# What makes a better minibinder for a DUF4476 protein?

The target, a DUF4476 domain-containing protein from Bacteroidota: MNRSLIVFLLCLMPVCVYAQEQRPRKSDQERRAEREAVQAQKVAFITQKVGFTAEEAEKFWPLYNEMEGKIRVVVHKRGRAKAEMYRLLEPSDEGRQRKGATPPGSSQGRTAAGDHRDLALPEKVATSPKGPATAVEDVLETFIMTFEEENQVRMEYHRKFLNVLSAEQVARFYLAEEHFSNKLFREYINRKINEKSR

The starting minibinder, 85 residues long: MVEFGEKNGIKQVKFYTEDNDREYYVEFYYDPRNGYAYAEVYLVDDDGRTLIEEIEVSFFYVLYVDDKFDLLDDLIDQVFEVANR

Modelled complex:
């Protein structure tokens, strides 16, 4: 019996177990592929529900994609404004220094529940914009105006949709888009919970 | 079984899960339009449900991310971290 071989095999097992406990995040490539797959499902679902002719589909989908691109810009602007409001309204750093506090999905990967870490003291005030009250007013105005900007984009493209489709088809499109969103959410949640619940 | 609901545009999800011979009940609330997600995790026993954790996802992260599922992934991961302890 070869005792050296047995010892060698036992030393390898802990390494394999340790490596398997790591939970890597989705890569940028995986996220992109997932978004593309969702988009293809969306196109197929909506096309079937609305019943586009080939001509209608050729005219409609570029308009839809333009609208979604513009809404994405507005939603990003809203997100940045909201994040800045949180930054400007955070408590003083007298009792706690916010170290490594980052959005979820950063290098830390999670937010500790009930543990809010503030950023360092406002030593950077000299390099910052005007005082907090003025900065809050500017950011608040930006934040609120993004809702109007989004509505303006949606109204613009609603009129453009009516130039290509009947009102009945446009109504079916809005209902189908909502239906797809709900279907996708339920399927995603069920899949993720089942994966985690093993 | 996962139970789905919605009220005022806020999606609700309720389910039971088990880990290490312990049973948990989870309620979470998801508002993709405002970038808000919140969960309550309960330990289940013969006497009922006891709240053991409340989880809130950072608004900063949600509002910067284009993928609607990144918020859900973060919340779900934190819920199961609690349910796995």
């Amino acid at each position: 019996m070869n005792r050296s071989l047995i010892v060698f095999l036992l030393c390898l097992m802990p390494v394999c177990v340790y490596a398997q406990e790591q939970r890597p995040r989705k890569s940028d490539q995986e996220r992109r592929a997932e978004r593309e797959a969702v988009q293809a499902q969306k196109v197929a679902f909506i096309t079937q529900k609305v019943g586009f002719t080939a001509e209608e589909a050729e005219k409609f989908w570029p308009l839809y994609n333009e609208m979604e691109g513009k809404i994405r810009v507005v939603v990003h602007k809203r997100g940045r404004a909201k994040a800045e409001m949180y930054r400007l309204l955070e408590p003083s750093d007298e009792g706690r220094q916010r170290k490594g506090a980052t959005p979820p999905g950063s290098s830390q990967g999670r937010t500790a529940a009930g543990d809010h870490r503030d950023l360092a003291l406002p030593e950077k005030v000299a390099t910052s914009p005007k005082g907090p009250a003025t900065a809050v007013e500017d950011v608040l105005e930006t934040f609120i105006m993004t809702f109007e900007e989004e509505n303006q984009v949606r109204m613009e493209y609603h009129r453009k949709f009516l130039n290509v489709l009947s009102a009945e088809q446009v109504a079916r499109f809005y209902l189908a888009e909502e239906h797809f969103s709900n279907k996708l959410f339920r399927e995603y949640i069920n899949r993720k919970i089942n994966e985690k619940s093993r | 079984m996962v139970e789905f609901g919605e009220k005022n545009g806020i999606k609700q999800v309720k389910f039971y899960t088990e880990d290490n011979d312990r049973e948990y009940y989870v309620e979470f609330y998801y508002d993709p339009r405002n970038g808000y997600a919140y969960a309550e995790v309960y330990l289940v026993d013969d006497d009922g449900r006891t709240l053991i954790e409340e989880i809130e996802v950072s608004f900063f992260y949600v509002l910067y991310v284009d993928d609607k599922f990144d918020l859900l992934d973060d919340l779900i991961d934190q819920v199961f971290e609690v349910a796995n302890r």

The site is mostly helical. At the start, the binder's strands and helix cover a hydrophobic stretch of the target formed by L184, F185, Y188, I189 and I193, while its acidic side chains pair with target R31, K192 and K196. All structures and changes in binding described here are computed predictions, not measurements.

Each trial makes one or two swaps in the binder and is compared with the incumbent, the best design so far.

## 1. D73->E/F80->L

Does D73->E/F80->L improve binding to the target? No, predicted binding is far worse. In the incumbent, D73 hydrogen-bonds to target Y188 and forms a salt bridge with K192, while binder F80 rests against target I193 and K196. The variant cannot be placed reliably. Glutamate keeps the charge and leucine stays hydrophobic, so reach or shape may matter at one or both helix positions.

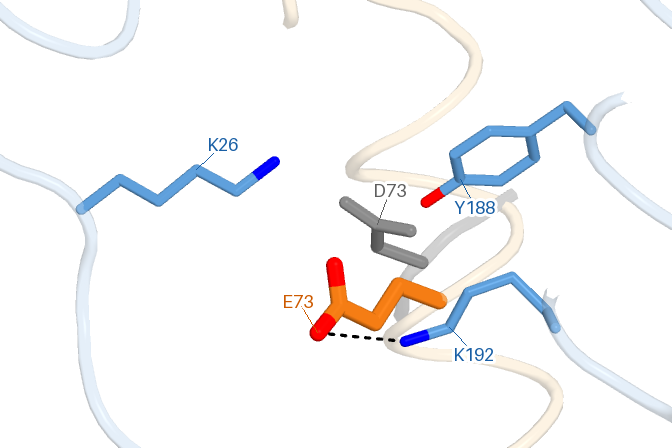
D73->E, with the old side chain gray, the new one orange, and target K26, Y188 and K192 blue. Throughout, dashed lines are the polar contacts of just the one model drawn; a bond that most other predictions lack is treated as absent in the text.

## 2. V57->W/F60->W

Would V57->W/F60->W make the binder better? Probably not; it looks much worse. Binder strand residue V57 has no steady target partner, whereas loop residue F60 lies against target A83 and Y86. No dependable arrangement emerges for the variant. Either bulky tryptophan could be hard to accommodate.

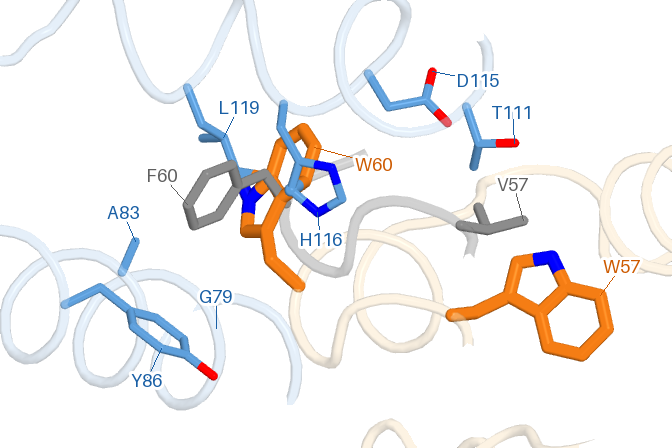
V57->W/F60->W, shown with target residues including G79, A83 and Y86.

## 3. D66->Y/Q78->N

Is complex formation favoured or disfavoured by D66->Y/Q78->N? Strongly disfavoured, in the prediction. Neither binder helix position touches the target consistently in the incumbent, and the variant's placement is uncertain, so contacts do not explain the loss.

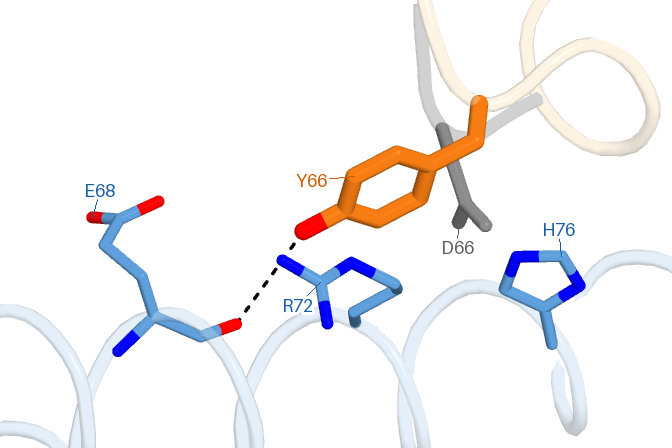
D66->Y, shown with target E68, R72 and H76.

## 4. F59->L/F69->Y

Does F59->L/F69->Y improve binding? No, it is predicted to weaken it. Binder strand residue F59 only grazes target K82, while helix residue F69 nestles against target L184 and Y188. A hydroxyl may be unwelcome in that hydrophobic spot, but with two swaps and no trustworthy model of the complex, the cause stays open.

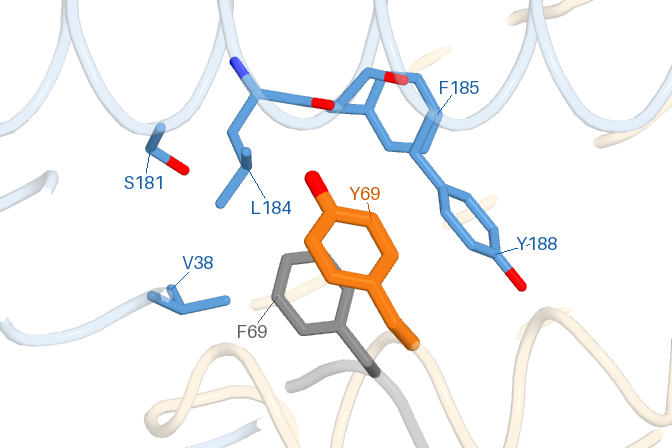
F69->Y, shown with target residues including V38, L184 and Y188.

## 5. Y61->S/F80->K

Would Y61->S/F80->K make the binder better? Probably not; it looks far worse. Binder loop residue Y61 lies along target P103, P104 and G105, and binder F80 meets target I193 and K196. The new contacts cannot be read with confidence. Two aromatic rings disappear, and a lysine at position 80 could also repel target K196.

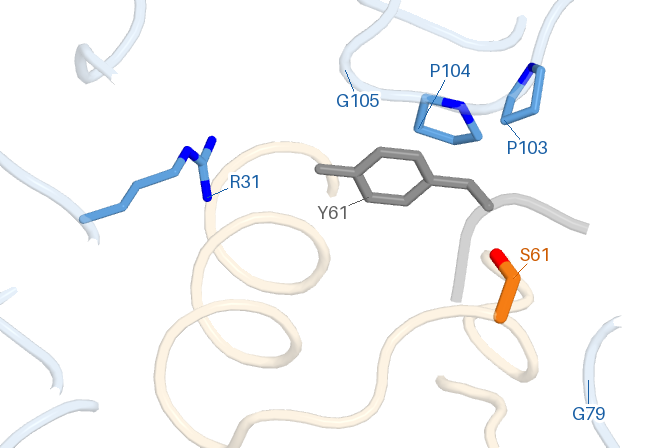
Y61->S, laid onto the earlier design's pose, with target residues including P103, P104 and G105.

## 6. V2->I/D66->S

Is complex formation favoured or disfavoured by V2->I/D66->S? It is predicted to be strongly favoured, and both swaps enter the new incumbent. Binder loop residue V2 touches target I193; the larger isoleucine also reaches N190. On the binder's helix, D66 has no steady partner, but serine sits against target E34, where an acid would plausibly be repelled.

The binder also shifts: its F28 gains contact with target F185, while its F4 and L72 lose theirs with that residue. Neither swap can be credited alone.

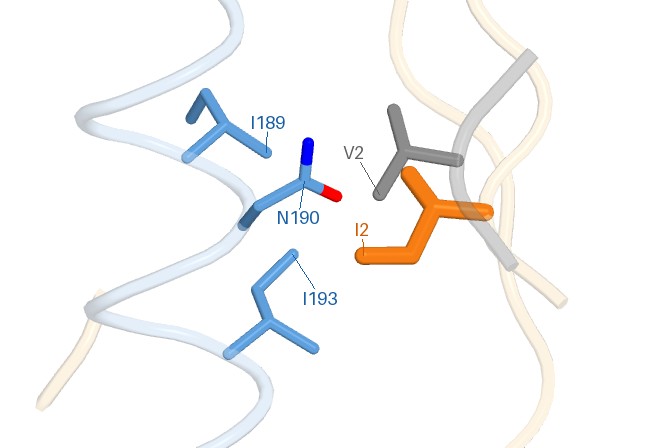
V2->I, shown with target I189, N190 and I193.

## 7. P32->F

Does P32->F improve binding? No, computed binding is much worse. Binder loop residue P32 makes no lasting target contact, and phenylalanine does reach target F185. However, the binder moves, and although some contacts form, its F28 leaves target F185 and its Y64 loses a hydrogen bond to target R72. Proline may hold the loop in a shape that matters more than the added contact.

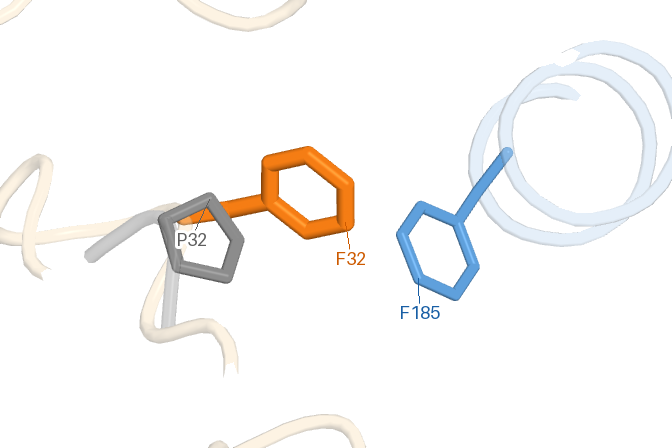
P32->F, shown with target F185.

## 8. E81->I

Would E81->I make the binder better? Probably not; it looks far worse. Binder E81 has no regular target partner, and the variant has no reliable placement, so contacts offer no explanation. Replacing a charged, helix-friendly residue with a branched hydrophobic one might unsettle the binder's own helix.

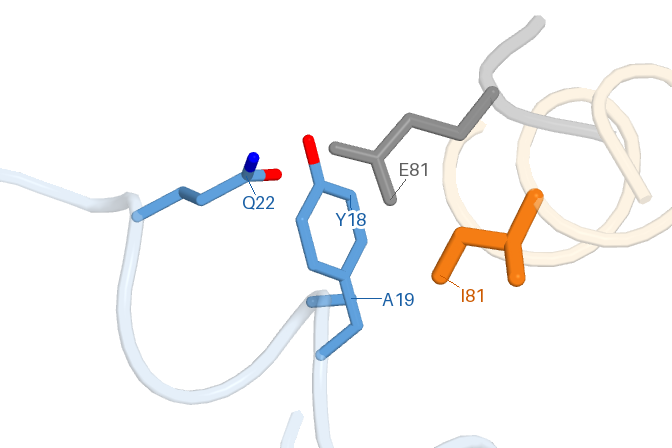
E81->I, shown with target Y18, A19 and Q22.

## 9. D19->Q

Is complex formation favoured or disfavoured by D19->Q? Strongly favoured, as modelled, so Q19 joins I2 and S66 in the incumbent. On the binder's second strand, D19 has no steady target contact, and glutamine only brushes target K196 and S197.

The wider interface rearranges: binder T17 hydrogen-bonds to target S197, binder F4 regains target F185, and binder V65 meets target R35, though contacts with target K82 are lost. The longer, neutral side chain may help mainly by permitting this arrangement.

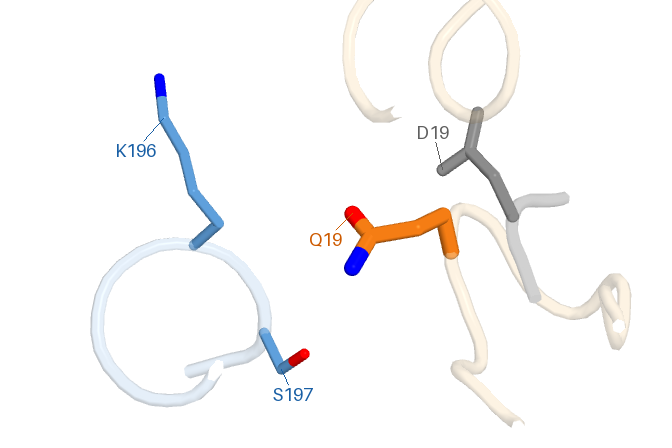
D19->Q, shown with target K196 and S197.

## 10. F59->Y/S66->D

Does F59->Y/S66->D improve binding? No, it is expected to weaken it greatly. Binder position 59 has no steady target contact with either ring. Binder S66 now lies against target R31 and R35 and hydrogen-bonds to R35, whereas aspartate merely skims target R72. Binder Y61, L63 and Y64 also lose contacts as the complex shifts. This suggests that serine fits better than an acid despite the nearby arginines, although the swap is not isolated.

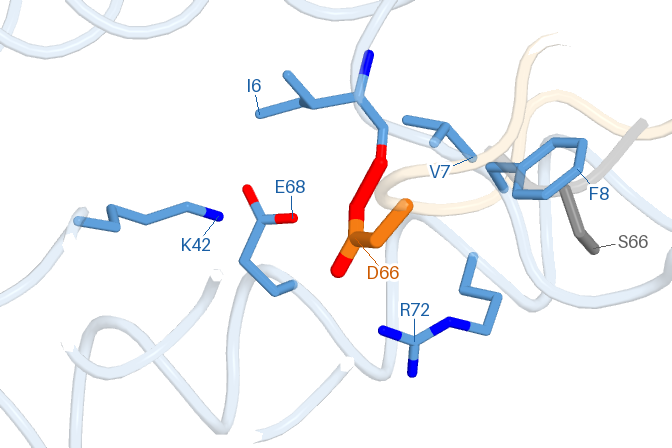
S66->D, with the old binder laid onto the new pose and target residues including K42, E68 and R72.

## 11. I2->L/F80->W

Would I2->L/F80->W make the binder better? Probably not; it looks about the same, and the incumbent stays. Leucine keeps binder I2's contacts with target N190 and I193 and adds I189. Tryptophan keeps binder F80's contact with target K196 and adds I193. Meanwhile, binder V13 slips off target F185. These similar hydrophobic side chains seem tolerated together, but touching more residues brings no clear gain.

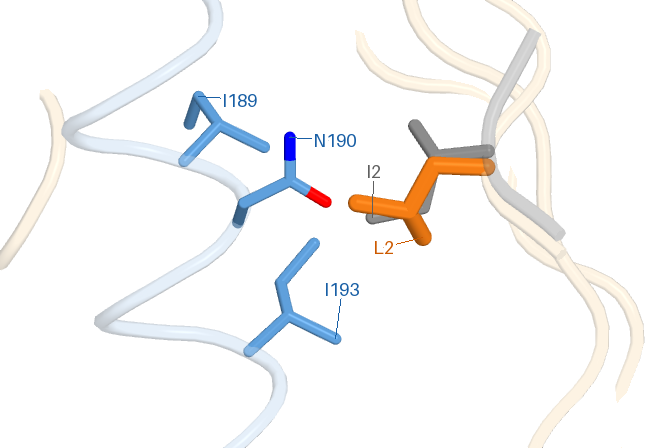
I2->L, shown with target I189, N190 and I193.

## 12. F59->H/D77->I

Is complex formation favoured or disfavoured by F59->H/D77->I? Heavily disfavoured, by prediction. Binder position 59 lacks a steady partner before and after. On the binder's helix, D77 forms salt bridges with target R25 and K196, while isoleucine makes only glancing contact with target R23 and K196. Losing the charge pairing is a likely cause, though histidine may contribute.

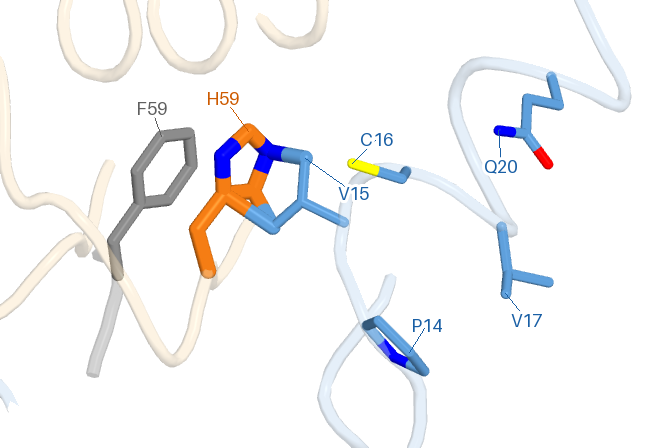
F59->H, shown with target P14, V15, C16, V17 and Q20.

## 13. F4->E/F60->D

Does F4->E/F60->D improve binding? No, modelled binding is worse. On the binder's first strand, F4 spans target F185, R186, I189 and N190. Glutamate forms a salt bridge with R186 and a hydrogen bond to N190 but gives up the hydrophobic partners. Binder position 60 likewise trades contact with target G79, A83 and Y86 for a salt bridge to K82. The new polar links apparently fail to repay the lost packing.

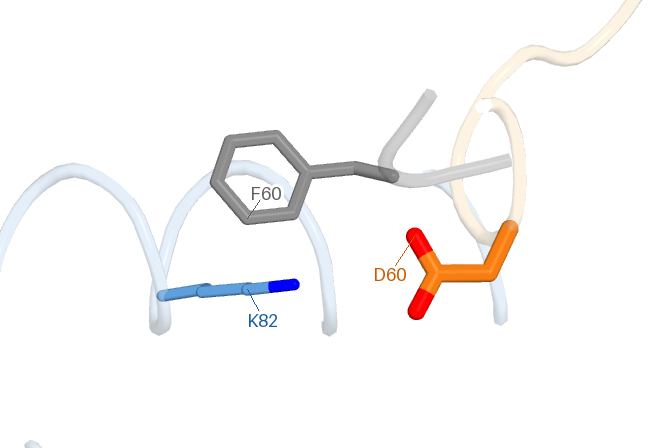
F60->D, with the old binder laid onto the new pose and target K82 drawn.

## 14. Y36->I/D73->L

Would Y36->I/D73->L make the binder better? Probably not; it looks much worse. Binder strand residue Y36 has no consistent target contact, but D73 now pairs with target K26 and K192 and hydrogen-bonds to Y188. The variant yields no convincing complex. Leucine cannot supply those polar interactions, which may explain the loss, though removing Y36 could also disturb the binder's fold.

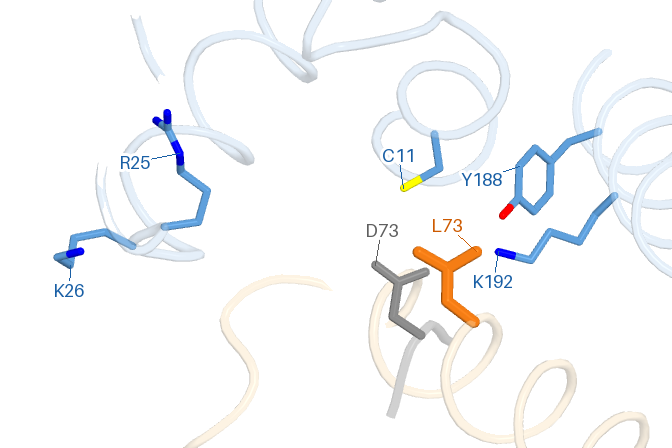
D73->L, shown with target residues including K26, Y188 and K192.

## 15. S58->I/Y61->D

Is complex formation favoured or disfavoured by S58->I/Y61->D? Neither; predicted formation is roughly unaffected, and the incumbent stays. Binder strand position 58 exchanges faint contact with target P14 and V15 for faint contact with Y86. Binder Y61 lies against target H76 and G79, whereas aspartate hydrogen-bonds to H76, perhaps compensating for the missing ring.

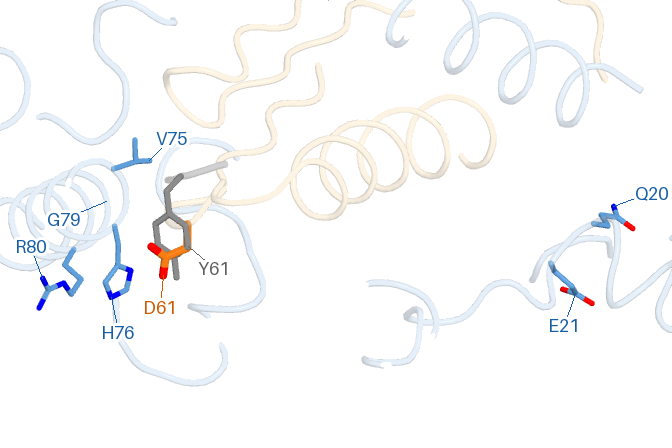
Y61->D, shown with target residues including V75, H76 and G79.

## The resulting design

The best design comes from trial 9, carries V2->I/D19->Q/D66->S, and is predicted to bind far better than the start, with a confidently modelled interface.

Its sequence: MIEFGEKNGIKQVKFYTEQNDREYYVEFYYDPRNGYAYAEVYLVDDDGRTLIEEIEVSFFYVLYVSDKFDLLDDLIDQVFEVANR

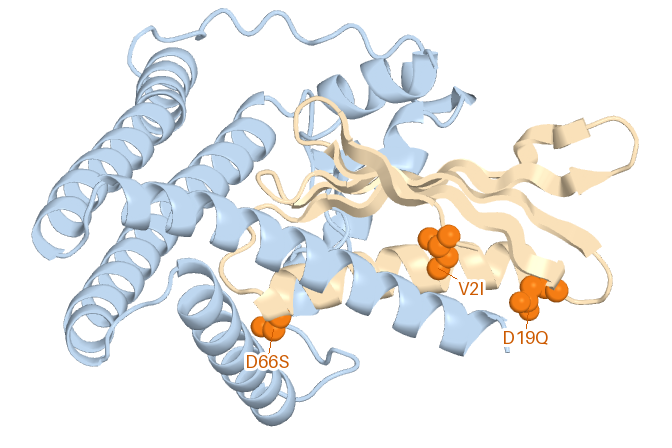
The whole final complex, with the target pale blue, the binder pale orange, and the side chains from V2->I/D19->Q/D66->S as orange spheres.

## What does this target want from a binder?

The predictions favour hydrophobic cover over target L184, F185, Y188, I189 and I193, supplied by binder I2, F4, V13, F15, F28, Y30, F69 and L72. Binder F60 covers a second patch around target A83 and Y86. An aromatic ring appears to suit binder position 80, beside target K196.

Around this core, they favour aspartates at binder positions 73 and 77, facing target K26, K192, R25 and K196, and a small, neutral hydrogen-bonding residue at binder position 66, beside target R35. These preferences are inferred from contacts and paired swaps; only glutamine at binder position 19 shows a benefit on its own.

The predictions argue against trading the binder's F4 and F60 together for acids, or its salt-bridging aspartates for hydrophobic residues. Positions without steady target contact also need care, since P32->F and E81->I each sharply weaken predicted binding.